The surface this binder covered was a largely acidic one: a helix lined with aspartates and glutamates, bordered by loops, with a few hydrophobic side chains among the charges. It belonged to a putative toxin from Nocardia farcinica, and our sequence may represent just one domain of that protein. Every structure and binding effect here was computed, and none was measured.

The target sequence: MQAKESFVGDSGKRRIPDDIDHGQSRLIEVKNVREQRLTEQIADDLSYCEDRGYEFVLITDDNTIIHHSLQALIDQGRIKHVKMDLQS

The starting binder, a nanobody: QVQLQESGGGLVQPGGSLRLSCAASGTILSLRSNGWYRQAPGKERELVASIYRNGVLLYAESVEGRFTISRDNVKNTLYLQMNSLKPEDTAMYYCRDYRSGSWGQGTQVTVSS

Predicted complex (target, then binder):
Amino acid sequence: MQAKESFVGDSGKRRIPDDIDHGQSRLIEVKNVREQRLTEQIADDLSYCEDRGYEFVLITDDNTIIHHSLQALIDQGRIKHVKMDLQS
Amino acid sequence: QVQLQESGGGLVQPGGSLRLSCAASGTILSLRSNGWYRQAPGKERELVASIYRNGVLLYAESVEGRFTISRDNVKNTLYLQMNSLKPEDTAMYYCRDYRSGSWGQGTQVTVSS
Repeated sequence: MQAKESFVGDSGKRRIPDDIDHGQSRLIEVKNVREQRLTEQIADDLSYCEDRGYEFVLITDDNTIIHHSLQALIDQGRIKHVKMDLQS
Repeated sequence: QVQLQESGGGLVQPGGSLRLSCAASGTILSLRSNGWYRQAPGKERELVASIYRNGVLLYAESVEGRFTISRDNVKNTLYLQMNSLKPEDTAMYYCRDYRSGSWGQGTQVTVSS
């Protein structure tokens, strides 16, 4: 079993994303919530990715409502939003 | 050595506006992420707004739509425009350079009739 990798974000807080795949240059966060806002965690993850040329993949439930500030980053192509059925 | 100096606080009536400034030396704000925090009496210091070096702006839910963070890269100064102020915005406001972890001395904002 391999422990999840952590980093210290620009905020100074230690972050433990669901996955960092250095081989594919990708960071993955899974959020199974009713609503998702732009948070300090997500901003730290995005900064990490953009420093390294990594893809930031945000996975949410099909029904998760994305707040407008986070949606703006998705619309700009800075975050790849993937919807999945997380209810099963 | 990083030095941060806040100014622009004061006493203002509800619904009023203030603009806080944070002049920095010993760091280049545009190359870093920075933010404004506040601490009301009896409460923990909380994030108010951040500006990341990649251009992302982040606001606490309680101030979104009323406060605007910005930065003047030529003057090396961080700003917080505070509109539609409420008594619950009363606090000591601090700026922070995230890389150094440095704090300013704070500037008091008091919203009262």

Residues were numbered sequentially along each chain, without an antibody scheme. At the outset, the binder's CDR2 loop supplied most of the contacts, through Y52, R53, N54 and L58. From CDR1 and CDR3, S33 and Y98 met the loop around target D10, while framework residues E61 and E64 met target R37. Each round began from the best design so far, which I'll call the incumbent.

## Round 1

On a quick pass, V56D with Y98H seemed to hurt predicted binding badly. Binder V56 had grazed a mostly hydrophobic patch of target L38, A43, L46, L73 and R78, and binder Y98 had rested on target D10 and S11. The variant could not be placed reliably. An aspartate may have been unwelcome among leucines on an acidic target, but its effect could not be separated from the histidine's.

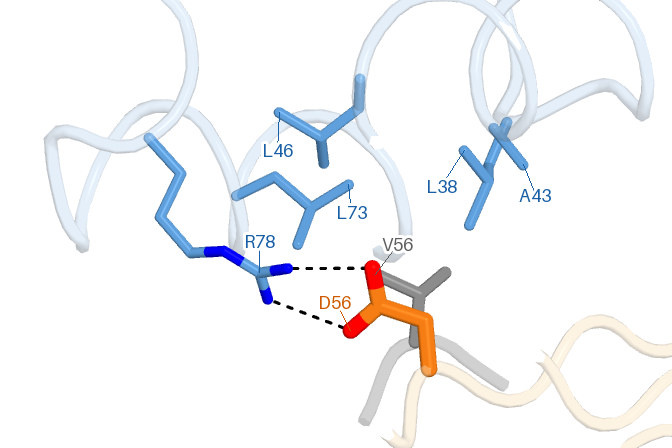
V56D is shown with the old side chain in gray, the new one in orange, and target L38, A43, L46, L73 and R78 in blue. Each close-up shows one of several predicted models, with close polar atoms joined by dashes; the text goes by what most predictions agree on, which may be fewer bonds.

## Round 2

For the Y52T and Y98Q variant, the computed strength of binding shrank sharply. Binder Y52 had lain against target D10, A43 and S47 and hydrogen-bonded to D44. Both changes removed an aromatic ring from the interface, which may explain why no convincing arrangement emerged.

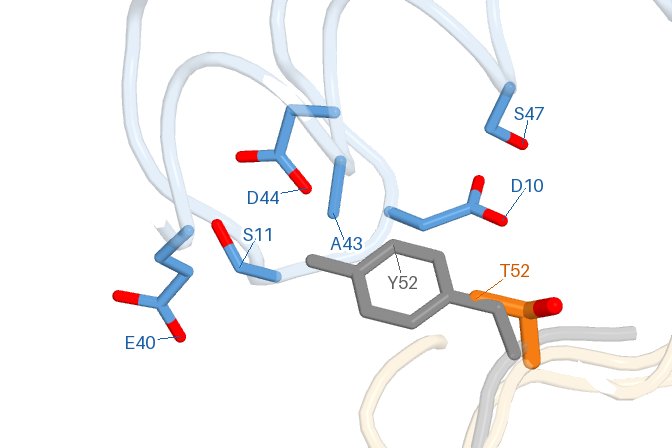
Y52T is overlaid on the earlier design's pose, with target D10, S11, E40, A43, D44 and S47.

## Round 3

Relative to the incumbent, Y52F with N54S was predicted to bind far worse. Phenylalanine lacked the hydroxyl that presumably bonded to target D44. Serine was shorter than binder N54, which had hydrogen-bonded to target E50 and made a backbone hydrogen bond with R78. Lost polar contacts were a plausible cause, though the model was too uncertain to show it.

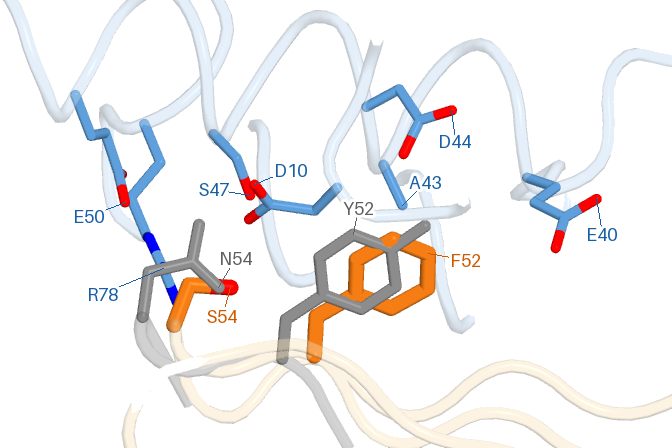
Y52F and N54S appear with target D10, E40, A43, D44, S47, E50 and R78.

## Round 4

A first look at N54H with L58N suggested a heavy loss of modelled binding. Binder L58 had nestled against target L38, T39 and E40, so this variant made a hydrophobic contact residue polar while also replacing the partner of target E50. It found no dependable position, and the starting design remained the incumbent.

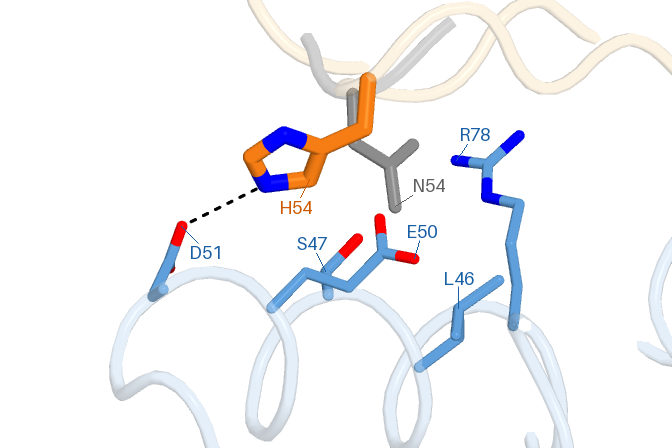
N54H is drawn beside target L46, S47, E50, D51 and R78.

## Round 5

With L29V and S33T, the predicted strength of binding grew. Binder position 29 had no lasting target contact either way. At position 33, threonine kept serine's hydrogen bond and packing with target D10, and its extra methyl group may have steadied that geometry. Elsewhere, binder E61 gained a salt bridge to target R37, while binder Y52 came off target S47. Neither change could claim sole credit, and both were carried forward.

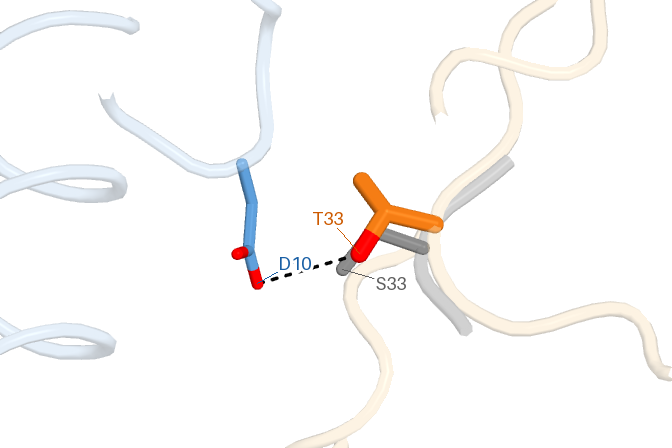
S33T is shown next to target D10.

## Round 6

Against this new incumbent, R53V, L58N and Y98L together were expected to bind much more weakly. Binder R53 had formed salt bridges with target D10 and D51, whereas valine held on to nothing. Binder N58 retained only target E40, binder L98 retained only target S11, and the bridge from binder E61 to target R37 disappeared. Giving up a positive charge between acidic residues probably added to the cost of thinner packing.

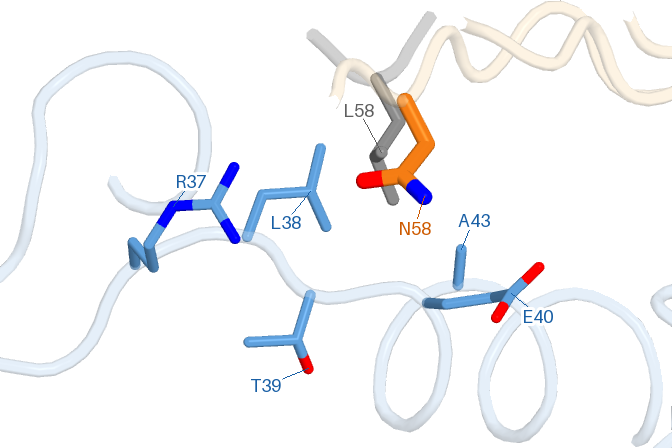
L58N appears with target R37, L38, T39, E40 and A43.

## Round 7

At a glance, L57V with L58H seemed to damage predicted binding severely. Binder L57 had only brushed target L38, while binder L58 had sat against target L38, T39 and E40. That made the polar histidine the likelier culprit, but there was no trustworthy structure in which to check.

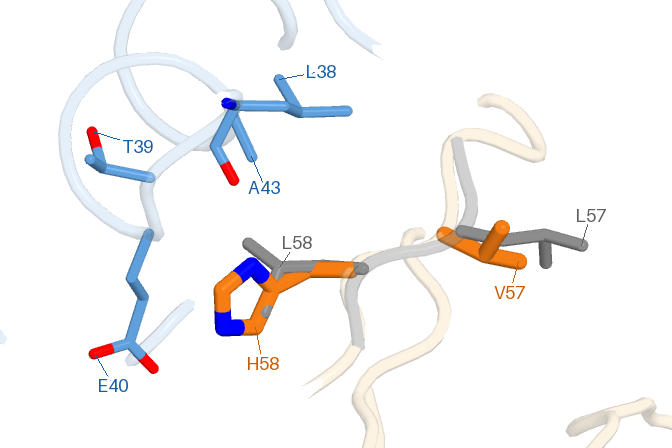
L58H and L57V are drawn with target L38, T39, E40 and A43.

## Round 8

For the N54Y and L58T variant, modelled binding strength fell steeply. Binder Y54 looked well connected: it leaned on target E50, hydrogen-bonded to D51 and kept the backbone bond with R78. But the hydrogen bond to target E50 was gone, binder T58 merely skimmed the surface leucine had covered, and binder E61 lost its bridge to target R37. New contacts at one position did not guarantee a better interface overall.

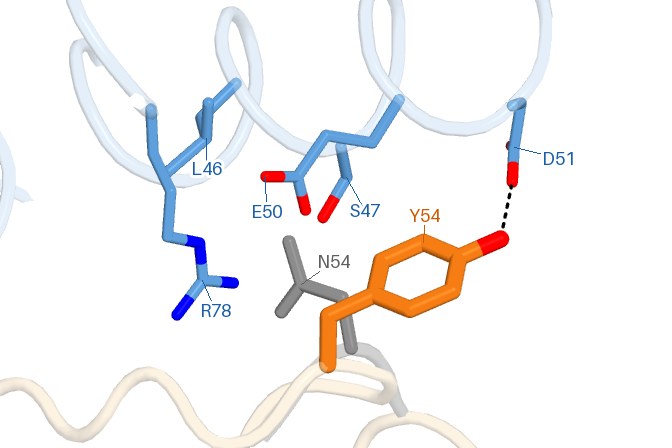
N54Y is shown among target L46, S47, E50, D51 and R78.

## Round 9

Compared with the incumbent, Y52R with V56M was computed to bind far worse, and its placement was unresolved. You might expect arginine to suit an acidic target. Binder Y52, however, had combined packing on target D10, A43 and D44 with a hydrogen bond to D44, a fit that a flexible chain may not have reproduced. The longer methionine could also have crowded the patch near target L46.

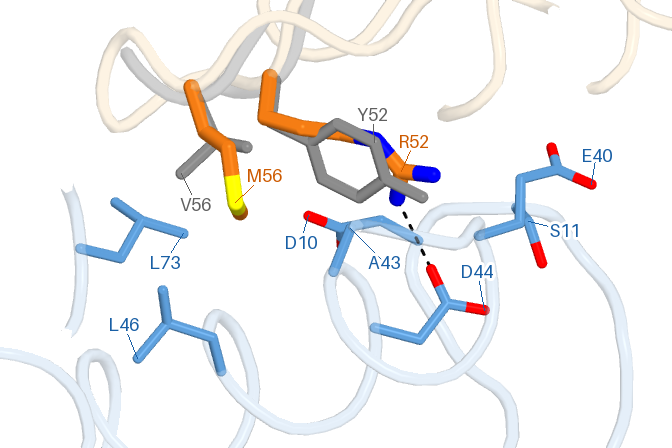
Y52R and V56M appear with target D10, S11, E40, A43, D44, L46 and L73.

## Round 10

A quick pass on V29L, T33S and R99K pointed to weaker predicted binding. Binder positions 29 and 99 made no stable target contact before or after, and S33 met target D10 just as threonine had, so the contacts did not explain the drop. Undoing round 5 may simply have undone its benefit, although R99K could have contributed.

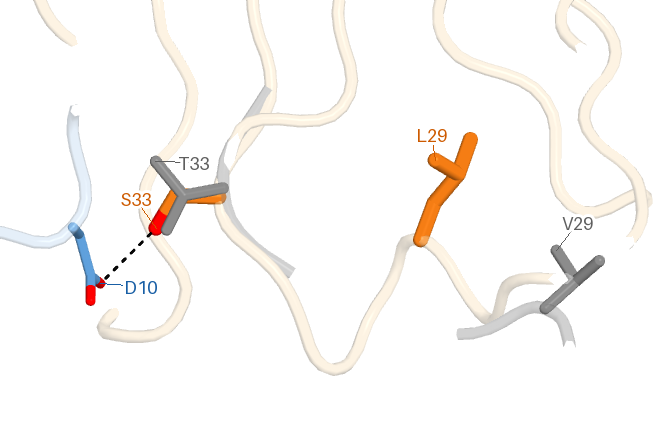
T33S and V29L are shown with target D10.

## Round 11

When Y52F and N54S came up again, now alongside V29 and T33, the expected strength of binding shrank greatly. As in round 3, the hydrogen-bonding partners of target D44 and E50 were altered together, and no clear binding mode remained. The changes kept from round 5 did not rescue this pair.

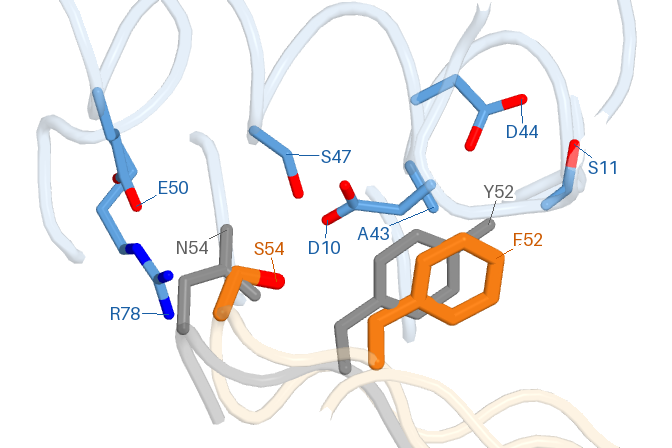
Y52F and N54S are drawn beside target D10, S11, A43, D44, S47, E50 and R78.

## Round 12

Relative to the incumbent, Y52L with L58G was predicted to bind much worse. Leucine could not supply tyrosine's side-chain hydrogen bond to target D44, and glycine left no side chain to cover target L38, T39 and E40. Either loss might have accounted for the variant's failure to settle on the target.

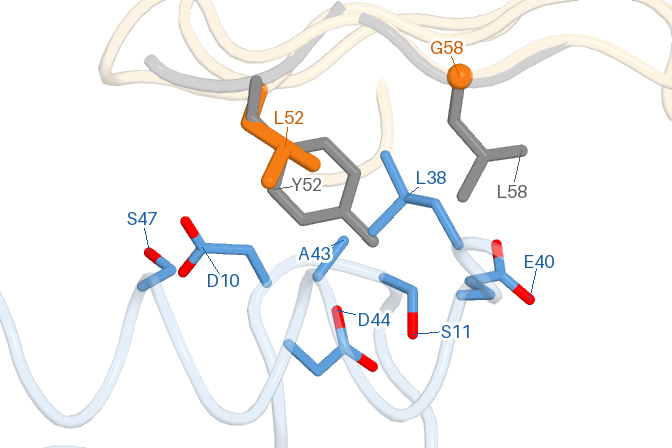
Y52L and L58G are overlaid on the earlier design's pose, with target D10, S11, L38, E40, A43, D44 and S47.

## Round 13

On first inspection, I28D, R96K and Y98G seemed to help modelled binding. Binder position 28 still had no regular target contact. Binder K96 hydrogen-bonded to the backbone of target S11, where arginine had made no consistent contact, and binder G98 only grazed target D10, S11 and G12.

Meanwhile the binder's framework engaged target E40, with Y37 hydrogen-bonding to it and L47 packing against it. Perhaps removing the bulky ring let the nanobody seat itself differently, though no variant isolated that effect. All three changes entered the incumbent.

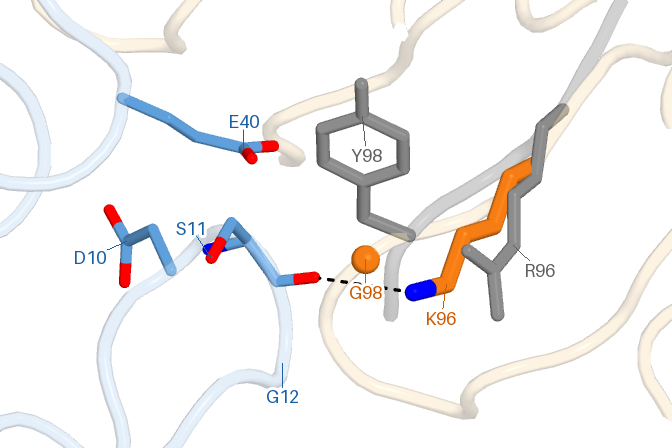
Y98G and R96K appear with target D10, S11, G12 and E40.

## Round 14

For the Y52F, R53Q and L57A variant, computed binding strength dropped a long way. Binder F52 still packed against the target but lost the hydrogen bond to D44. At binder position 53, a salt bridge with target D51 gave way to a backbone hydrogen bond with target D10. Binder A57, like leucine, scarcely reached target L38.

Binder T33 and L58 picked up contacts, but Y37 and L47 let go of target E40, and binder N54 released target R78. The likely lesson was that these acidic residues preferred a hydroxyl and a positive charge opposite them.

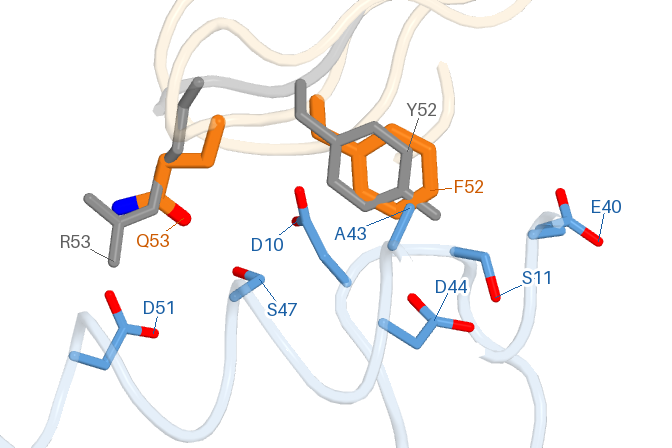
Y52F and R53Q are shown with target D10, S11, E40, A43, D44, S47 and D51.

## Round 15

Set against the incumbent, S30G with L58V was predicted to bind better. Binder position 30 had no persistent target contact in either form. Valine at 58 preserved the packing on target L38, T39 and E40 with a smaller hydrophobic group. Binder S50 gained a hydrogen bond to target E40, while binder E64 lost one to target H68. Valine may have allowed a closer fit, or glycine may have relaxed CDR1. Both changes were kept.

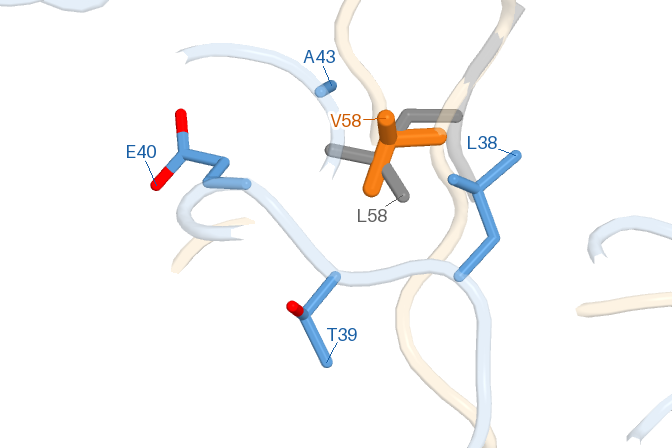
L58V is drawn against target L38, T39, E40 and A43.

## Round 16

A quick look at N54W with V58T indicated serious harm to predicted binding, with no credible complex to inspect. Tryptophan put a large ring where asparagine had bonded to target E50. Threonine resembled valine in shape but brought a hydroxyl to the packing site by target L38. As in round 8, an aromatic at binder position 54 came with threonine at 58, so the blame could not be divided.

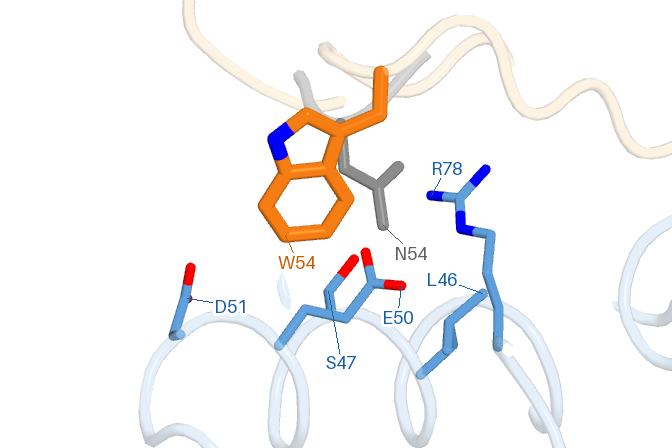
N54W appears beside target L46, S47, E50, D51 and R78.

## Round 17

With V58G and G98D, the modelled strength of binding shrank drastically, and the binder's position became uncertain. Glycine removed the side chain that had covered target L38, T39 and E40. Aspartate added a negative charge near target D10, where repulsion was plausible. The incumbent stood.

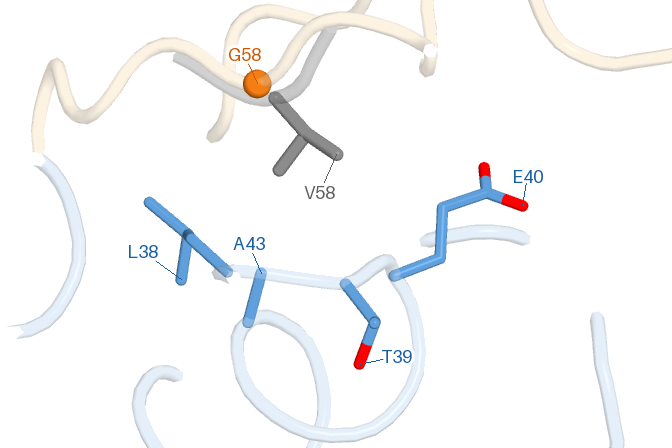
V58G is overlaid on the earlier design's pose, with target L38, T39, E40 and A43.

That left the design from round 15 as the overall best, predicted to bind far better than the start and with a confidently modelled interface. It carried I28D, L29V, S30G, S33T, L58V, R96K and Y98G.

Its sequence: QVQLQESGGGLVQPGGSLRLSCAASGTDVGLRTNGWYRQAPGKERELVASIYRNGVLVYAESVEGRFTISRDNVKNTLYLQMNSLKPEDTAMYYCKDGRSGSWGQGTQVTVSS

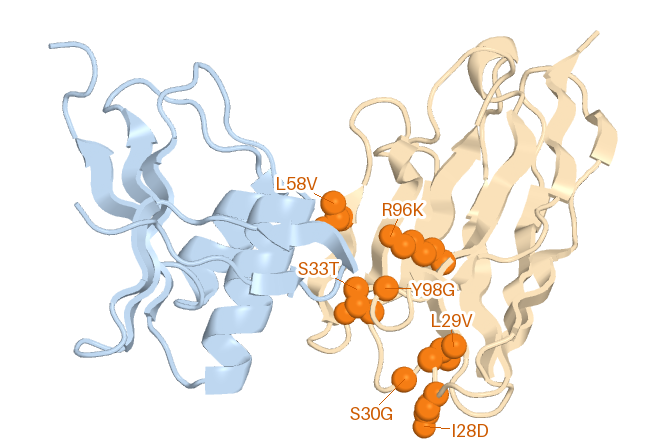
The whole final complex is shown with the target in pale blue, the binder in pale orange, and side chains that differ from the start as orange spheres.

So what did this target want from a binder? The predictions favored a CDR2 that answered the acidic surface with hydrogen-bond donors and positive charge: tyrosine at 52 for packing and for target D44, arginine at 53 for target D10 and D51, and asparagine at 54 for target E50 and R78. At binder position 58 they favored an aliphatic side chain, valine or leucine, against target L38, T39 and E40.

Around that core, the preferred design placed binder T33 on target D10 and binder K96 on the backbone of target S11, with glycine at binder position 98. Binder Y37, L47 and S50 gathered around target E40, while binder E61 and E64 held target R37, the latter also reaching target H67.

The predictions argued against replacing binder Y52, R53 or N54, against glycine or polar residues at 58, and against aspartate at 56 or 98. Because the changes always came in groups, each of those preferences remained an inference from combinations.